# Nanobody mutations at the strand and helix of bacterial RaiA

## The starting design

The starting design was a 120-residue nanobody (VHH) modelled against RaiA, a ribosome-associated translation inhibitor from bacteria. The binding outcomes given here rest on how interfaces scored in predicted structures, and neither structures nor outcomes were measured. Numbering is sequential along each chain and follows no antibody scheme.

Target sequence: MDVRITTRHVSLSDSFAAHATERAHKLAKYEPRLIAVDLIFEDDHGQFSTEARAEVPGIPTLVARATGTSKRKTLDEAMQKLGRRLRRERSKRVDHQAPPSGAVIGE

Starting nanobody: EVQLAESGGGLVEPGGSLRLSCAASGRIFSIVFMGWGRQAPGKQRELVATINKRGYTYYVDSVKGRFTISRDNAKNTVYLQMNSLKPEDTAVYYCNALPRVSPNTMRLSWGQGTQVTVSS

Backbone model:
């Protein structure tokens, strides 16, 4: 799974960037087919934003955003939102992949 | 571009120990952290441990107290001491690094991997 971190008008400490990468890897628990996570951090005069994007084969890019005054809390909120969306999208796929009646595959 | 080379994998009995090492080479300019991930059969690759330039470490909960990461900044080398190994630790272990690829972009890079097998 690939991870990309982009910053706009904000500097991230090495420890924060490592934490963000670890949070991105934990998203795989919601969707084993997760291939990439992009994290975009922005600071607008003390208002931090985090945009988190997840790439999964066969679905459009999932996006979650959060804003706030704490980099850590804003990251955690965005990742929680993205995790819920990943779980929901996987549930839709699993339901649609349920085996059809035996008449179709009866061989 | 940064190349990562792992070594030290092998077969051990449960309760045994291994030490992995990984050297980074190529154009070494700015690396936010180095670390280790692993991929067990049929599972996604997961992050195991990281260490930044200042020596701060992170470990996934399943290895805390058993694995120790360390780094030699002069050699651009990271080590993973794995003690009290369990069958669940069986995986291909990958070295990783988070280099800066532009002033505002970092992209995670992975090595080729080394097999660790804990037989039960």

The binder's CDR3 lay along the target's N-terminal strand, with N104, M106 and L108 making backbone hydrogen bonds to target T7, I5 and V3, respectively. Between them, binder T105 and R107 faced target R4. The neighbouring helix provided most of the remaining surface. Target D14 met binder V32, N52 and K53, while binder F33 covered target A18 and T21, and binder Y58 hydrogen-bonded to target E22. The framework residues Q44, L47 and W110 rested against the target from E22 to P32.

Each trial mutated the current lead, initially this design, and was compared with it. Mutations were carried forward only when the variant ranked higher.

## The strand edge and the helix face

Trial 1 made T105→I in CDR3 and left the ranking essentially unchanged. Threonine had packed against target R4, whereas isoleucine only grazed R4, I5 and T6, and binder N104 lost a hydrogen bond to the target T7 backbone. Both residues are β-branched and suit a strand, which may explain the tolerance.

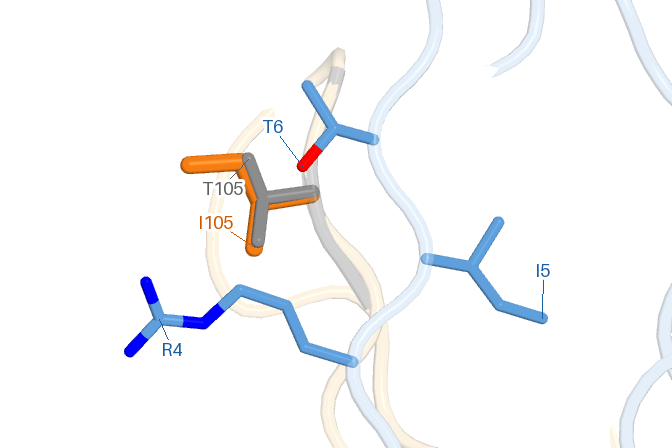
T105→I near target R4, I5 and T6, with the old side chain in gray, the new one in orange and target residues in blue. The close-ups each come from a single predicted structure, whose polar contacts are dashed; the description keeps to bonds found in a majority of the models.

In trial 2, V32→P in CDR1 ranked lower. Proline still lay against target D14, but distant contacts shifted. Binder Q44 left target A28, L47 left target H25 and N104 lost its hydrogen bond to the target T7 backbone, while W110 gained one to the target M1 backbone. The rigid ring may have altered how the whole nanobody sat.

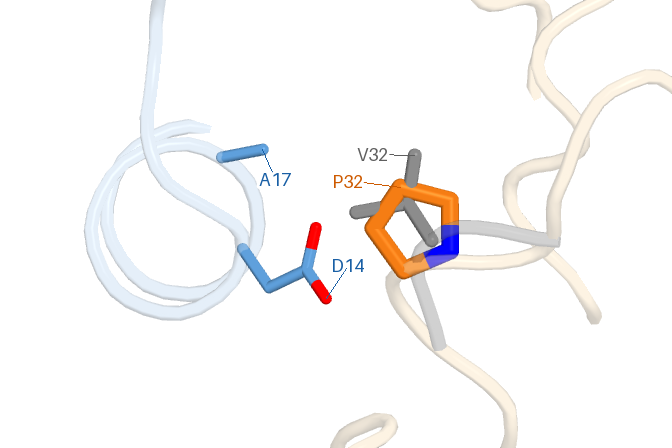
V32→P with target D14 and A17.

With T50→D in CDR2, trial 3 ranked far lower. Threonine had only brushed target A18, and the variant could not be placed reliably. A carboxylate beside a small nonpolar helix residue would plausibly lose water without gaining a partner.

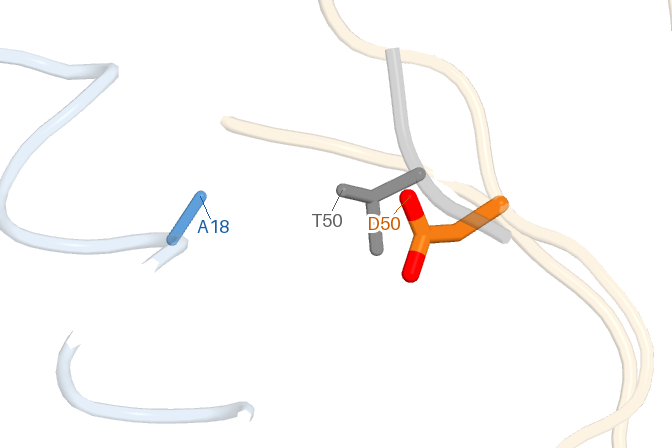
T50→D beside target A18.

Trial 4 combined V32→R + N52→W + T105→E + L108→T and ranked lower. In the current lead, binder V32 and N52 touched target D14, T105 touched target R4, and L108 rested on target V3, T21 and H25. The variant's position was uncertain, and no single mutation could be blamed.

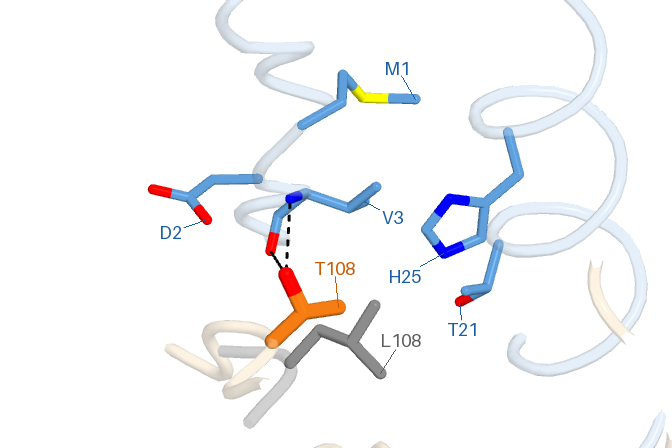
L108→T with target M1, D2, V3, T21 and H25.

L108→M, in trial 5, also ranked lower. Leucine had bridged strand and helix, pairing its backbone with target V3 while its side chain reached T21 and H25. Methionine gave no dependable model of the complex, suggesting that this site needed leucine's branched shape as well as its hydrophobicity.

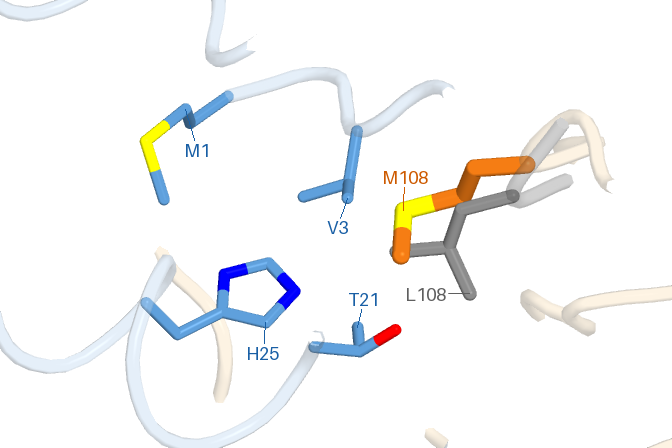
L108→M among target M1, V3, T21 and H25.

Trial 6 introduced L98→I in CDR3, and the design ranked far lower. Leucine had made only light contact with target I5, A17 and T21, yet its isomer left the binding mode unresolved. Such faint contacts did not explain the loss, although branching nearer the backbone may have disturbed the base of the loop.

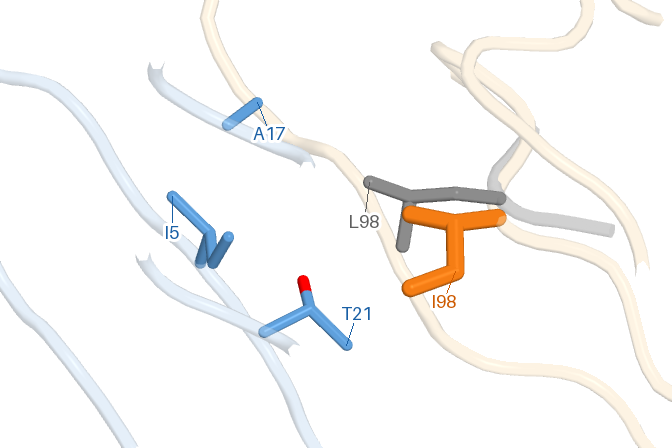
L98→I near target I5, A17 and T21.

## CDR3 opposite target R4

In trial 7, R107→E ranked higher and became the current lead. Arginine had placed a positive charge close to target R4. Glutamate packed against R4 and formed a salt bridge with it, although binder N104 lost a hydrogen bond to the target T7 backbone. Removing an unfavourable arginine pair and improving the fit could both have contributed.

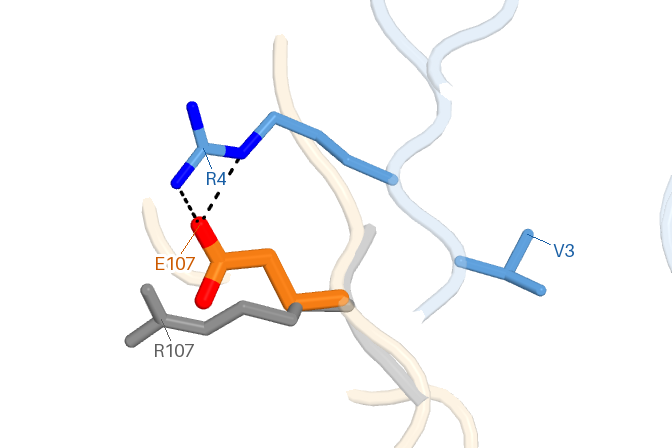
R107→E with target V3 and R4.

Shortening that side chain with E107→D in trial 8 gave a lower rank. Aspartate kept the salt bridge to target R4 but no longer packed against it. Negative charge alone was apparently insufficient, and glutamate's extra methylene may have supplied useful reach.

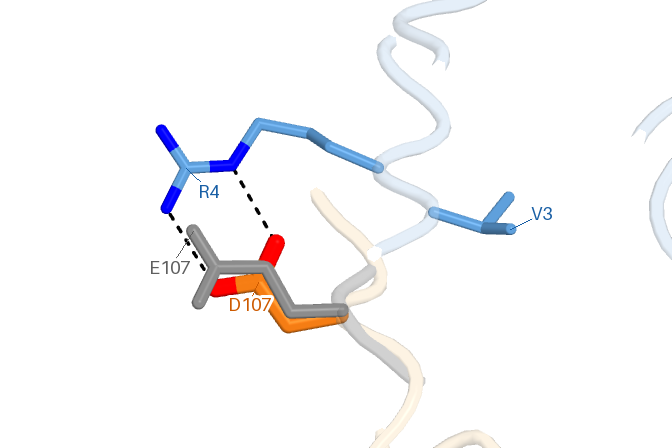
E107→D with target V3 and R4.

## CDR2 on the helix and CDR3 on the strand

Y58→F in CDR2, tested in trial 9, ranked level with the current lead. The ring stayed against target E22, while the hydrogen bond disappeared with the hydroxyl. That bond therefore seemed to add little.

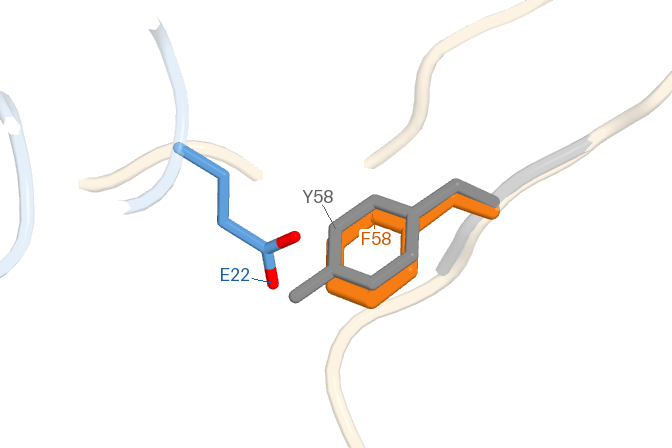
Y58→F at target E22, with the old binder superimposed on the new pose.

Trial 10 made K53→R in CDR2, which ranked higher and was retained. Lysine had formed a salt bridge with target D14 in the starting design but had no persistent contact in the current lead. Arginine restored the bridge, perhaps because its longer side chain and broad guanidinium group reached the carboxylate more readily.

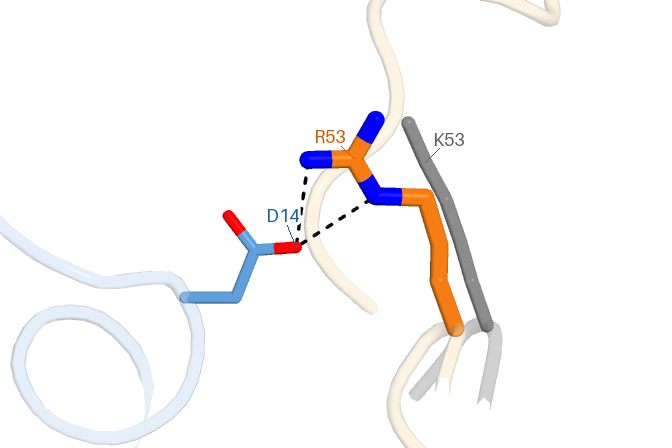
K53→R at target D14, with the old binder superimposed on the new pose.

The set V32→R + R53→D + N104→K + L108→V ranked far lower in trial 11. The nanobody adopted a different pose. Binder R32 left target D14 for salt bridges with target D38 and E55, and pressed against the like-charged R4. Binder D53 lost the D14 bridge and approached target E55, another like charge. Binder K104 no longer paired with target T7, and V108 moved from target V3 and T21 to T6, R8 and I40. The new salt bridges evidently did not compensate, although individual effects could not be separated.

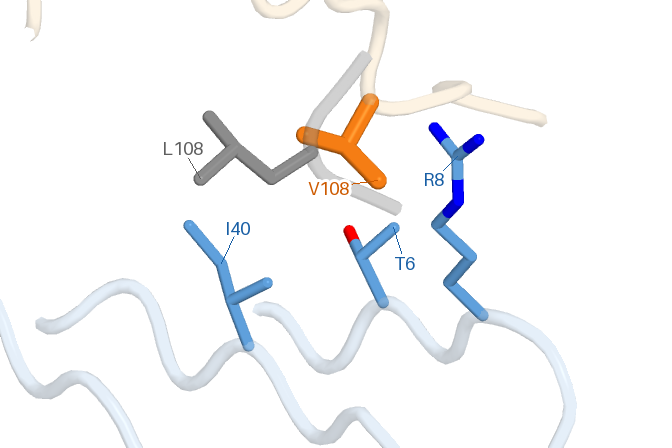
L108→V with target T6, R8 and I40, with the old binder superimposed on the new pose.

In trial 12, N52→D + Y58→N + N104→T + T105→I ranked higher, and all four were carried forward. Binder N52 had by then only skimmed target S15, whereas D52 packed against target D14 despite their shared charge. Binder N58 exchanged ring packing on target E22 for a hydrogen bond. Binder T104 preserved the backbone pairing with target T7 and I105 stayed against target R4, while M106 lost contact with target A17. The β-branched residues may have favoured the strand conformation, but T105→I alone had been neutral earlier, and the gain could be credited only to the set.

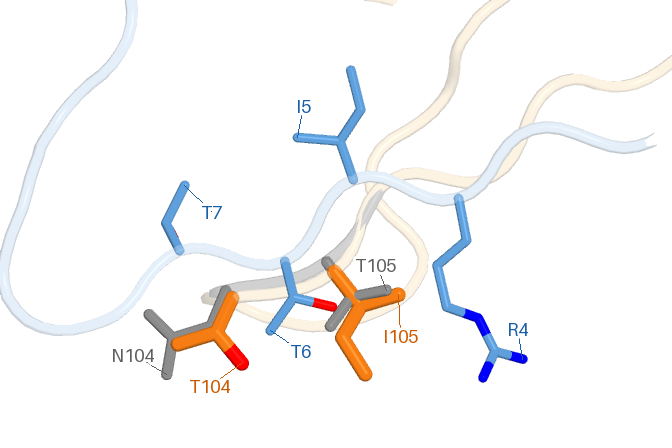
N104→T and T105→I along target R4, I5, T6 and T7.

## CDR3 side chains and the CDR1 rim

Trial 13 reversed a charge with E107→K, and the rank held about steady. Glutamate's packing and salt bridge with target R4 gave way to a glancing contact between lysine and target V3. The bridge was thus dispensable in this background. Lysine may have avoided the close approach to R4 that arginine made, so the results at this position did not reduce to a charge rule.

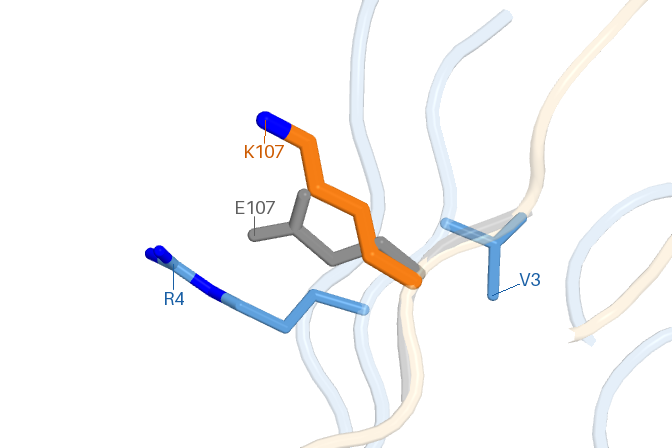
E107→K with target V3 and R4.

R100→L in CDR3 ranked higher in trial 14 and entered the current lead. Arginine had lightly touched target L12, and leucine made no consistent target contact. The contacts did not account for the gain, which may have arisen within the loop itself.

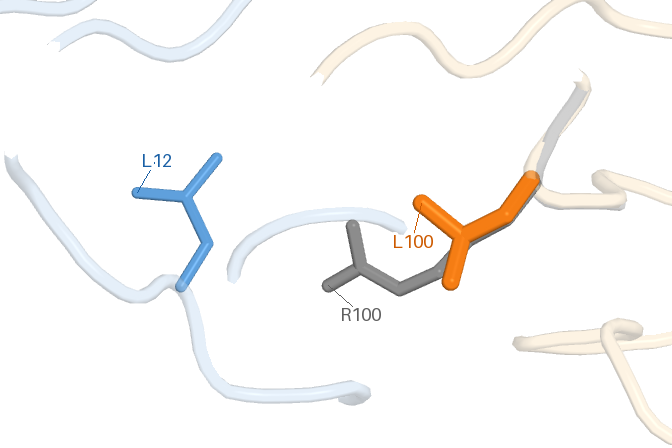
R100→L near target L12.

For F29→L in CDR1, trial 15 returned much the same rank. Neither side chain engaged the target steadily. Far from the mutation, binder Q44 gained hydrogen bonds to the backbone of target A28 and K29, with no evident benefit.

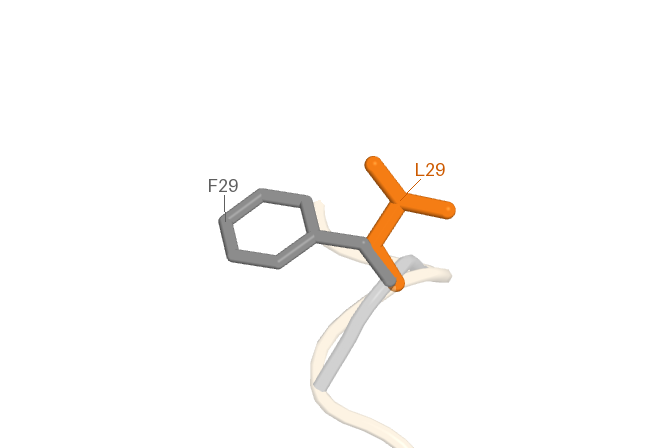
F29→L, with no target residue close enough to be drawn.

## Target D14 and the adjoining helix face

Trial 16 brought together D52→T + R53→Y + L98→I + L108→T and ranked far lower. Binder D52 and R53 had both packed against target D14, while L98 and L108 lay between the target's strand and helix. No trustworthy placement emerged. L98→I had been very costly alone in trial 6 and might have sufficed here, but the other mutations were not isolated.

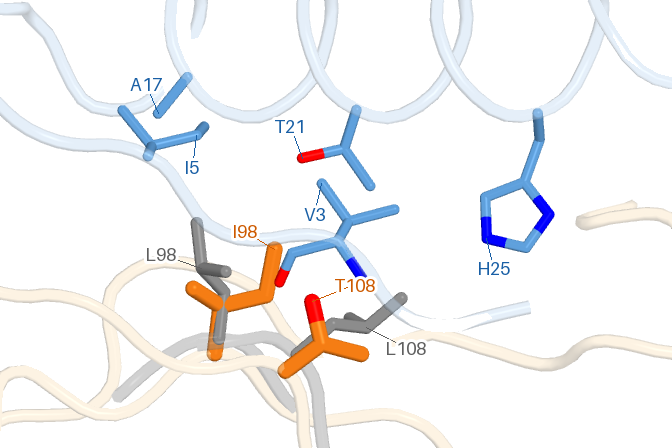
L108→T and L98→I with target V3, I5, A17, T21 and H25, with the variant superimposed on the earlier design's pose.

On its own, R53→L ranked far lower in trial 17. Arginine had packed against target D14, by this stage without a salt bridge, and leucine scarcely reached it. The loss of length probably mattered, as might the loss of a positive charge that could offset binder D52 lying beside target D14.

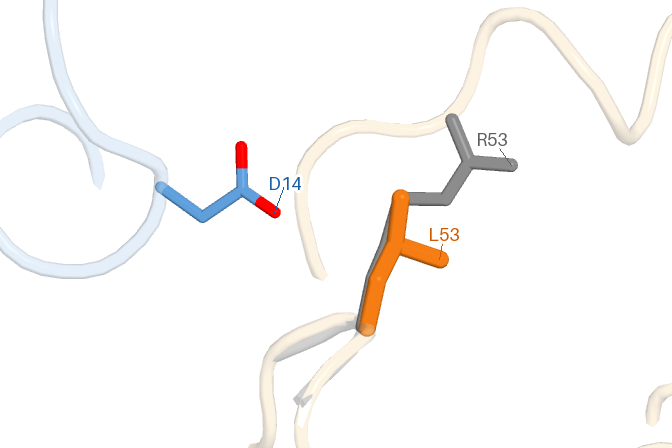
R53→L at target D14.

In trial 18, R54→E in CDR2 lowered the rank. Arginine had no lasting target contact, whereas glutamate just reached target D14. Adding an acid near both that residue and binder D52 was plausibly unfavourable.

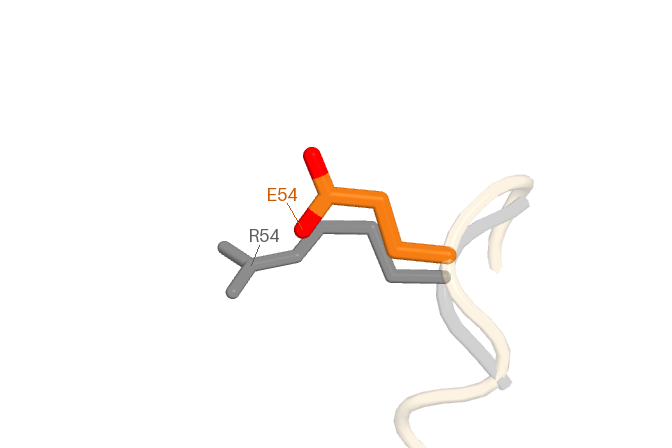
R54→E, with no target residue close enough to be drawn.

## The resulting design

The best design was the one from trial 14, carrying N52→D + K53→R + Y58→N + R100→L + N104→T + T105→I + R107→E. It ranked far higher than the starting design, and its interface was predicted with confidence.

Final nanobody: EVQLAESGGGLVEPGGSLRLSCAASGRIFSIVFMGWGRQAPGKQRELVATIDRRGYTNYVDSVKGRFTISRDNAKNTVYLQMNSLKPEDTAVYYCNALPLVSPTIMELSWGQGTQVTVSS

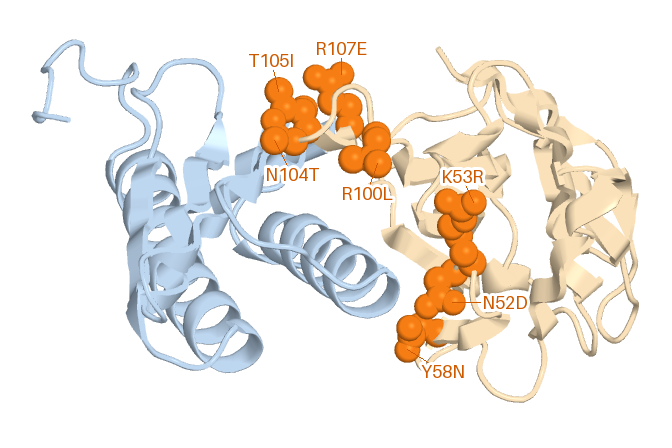
The whole final complex, with the target in pale blue, the binder in pale orange and the side chains that differ from the start as orange spheres.

## What RaiA wants from a binder

The predictions favour a CDR3 that extends the target's sheet, with binder positions 104, 106 and 108 pairing through their backbones with target T7, I5 and V3. Methionine at 106 covered target I5, and leucine was preferred at both 108 and 98, where even conservative replacements ranked lower. Opposite target R4, binder position 105 accepted threonine or isoleucine. Position 107 favoured glutamate over arginine or aspartate, although lysine matched it in a later background. Leucine was preferred to arginine at 100 for reasons the contacts left unclear.

On the helix, the predictions favour a long, positive arginine at binder position 53, facing target D14 alongside V32 and D52. Binder F33, L47 and W110 supplied aromatic or hydrophobic cover from target A17 to H25, and Q44 reached target A28 and P32, although none of these four was varied. Position 58 did not appear to need its hydroxyl.

The computed rankings argue against proline at binder position 32, aspartate at 50, leucine at 53, glutamate at 54, isoleucine at 98 and methionine at 108. They also argue against combinations that trade the strand pairing for salt bridges elsewhere on RaiA.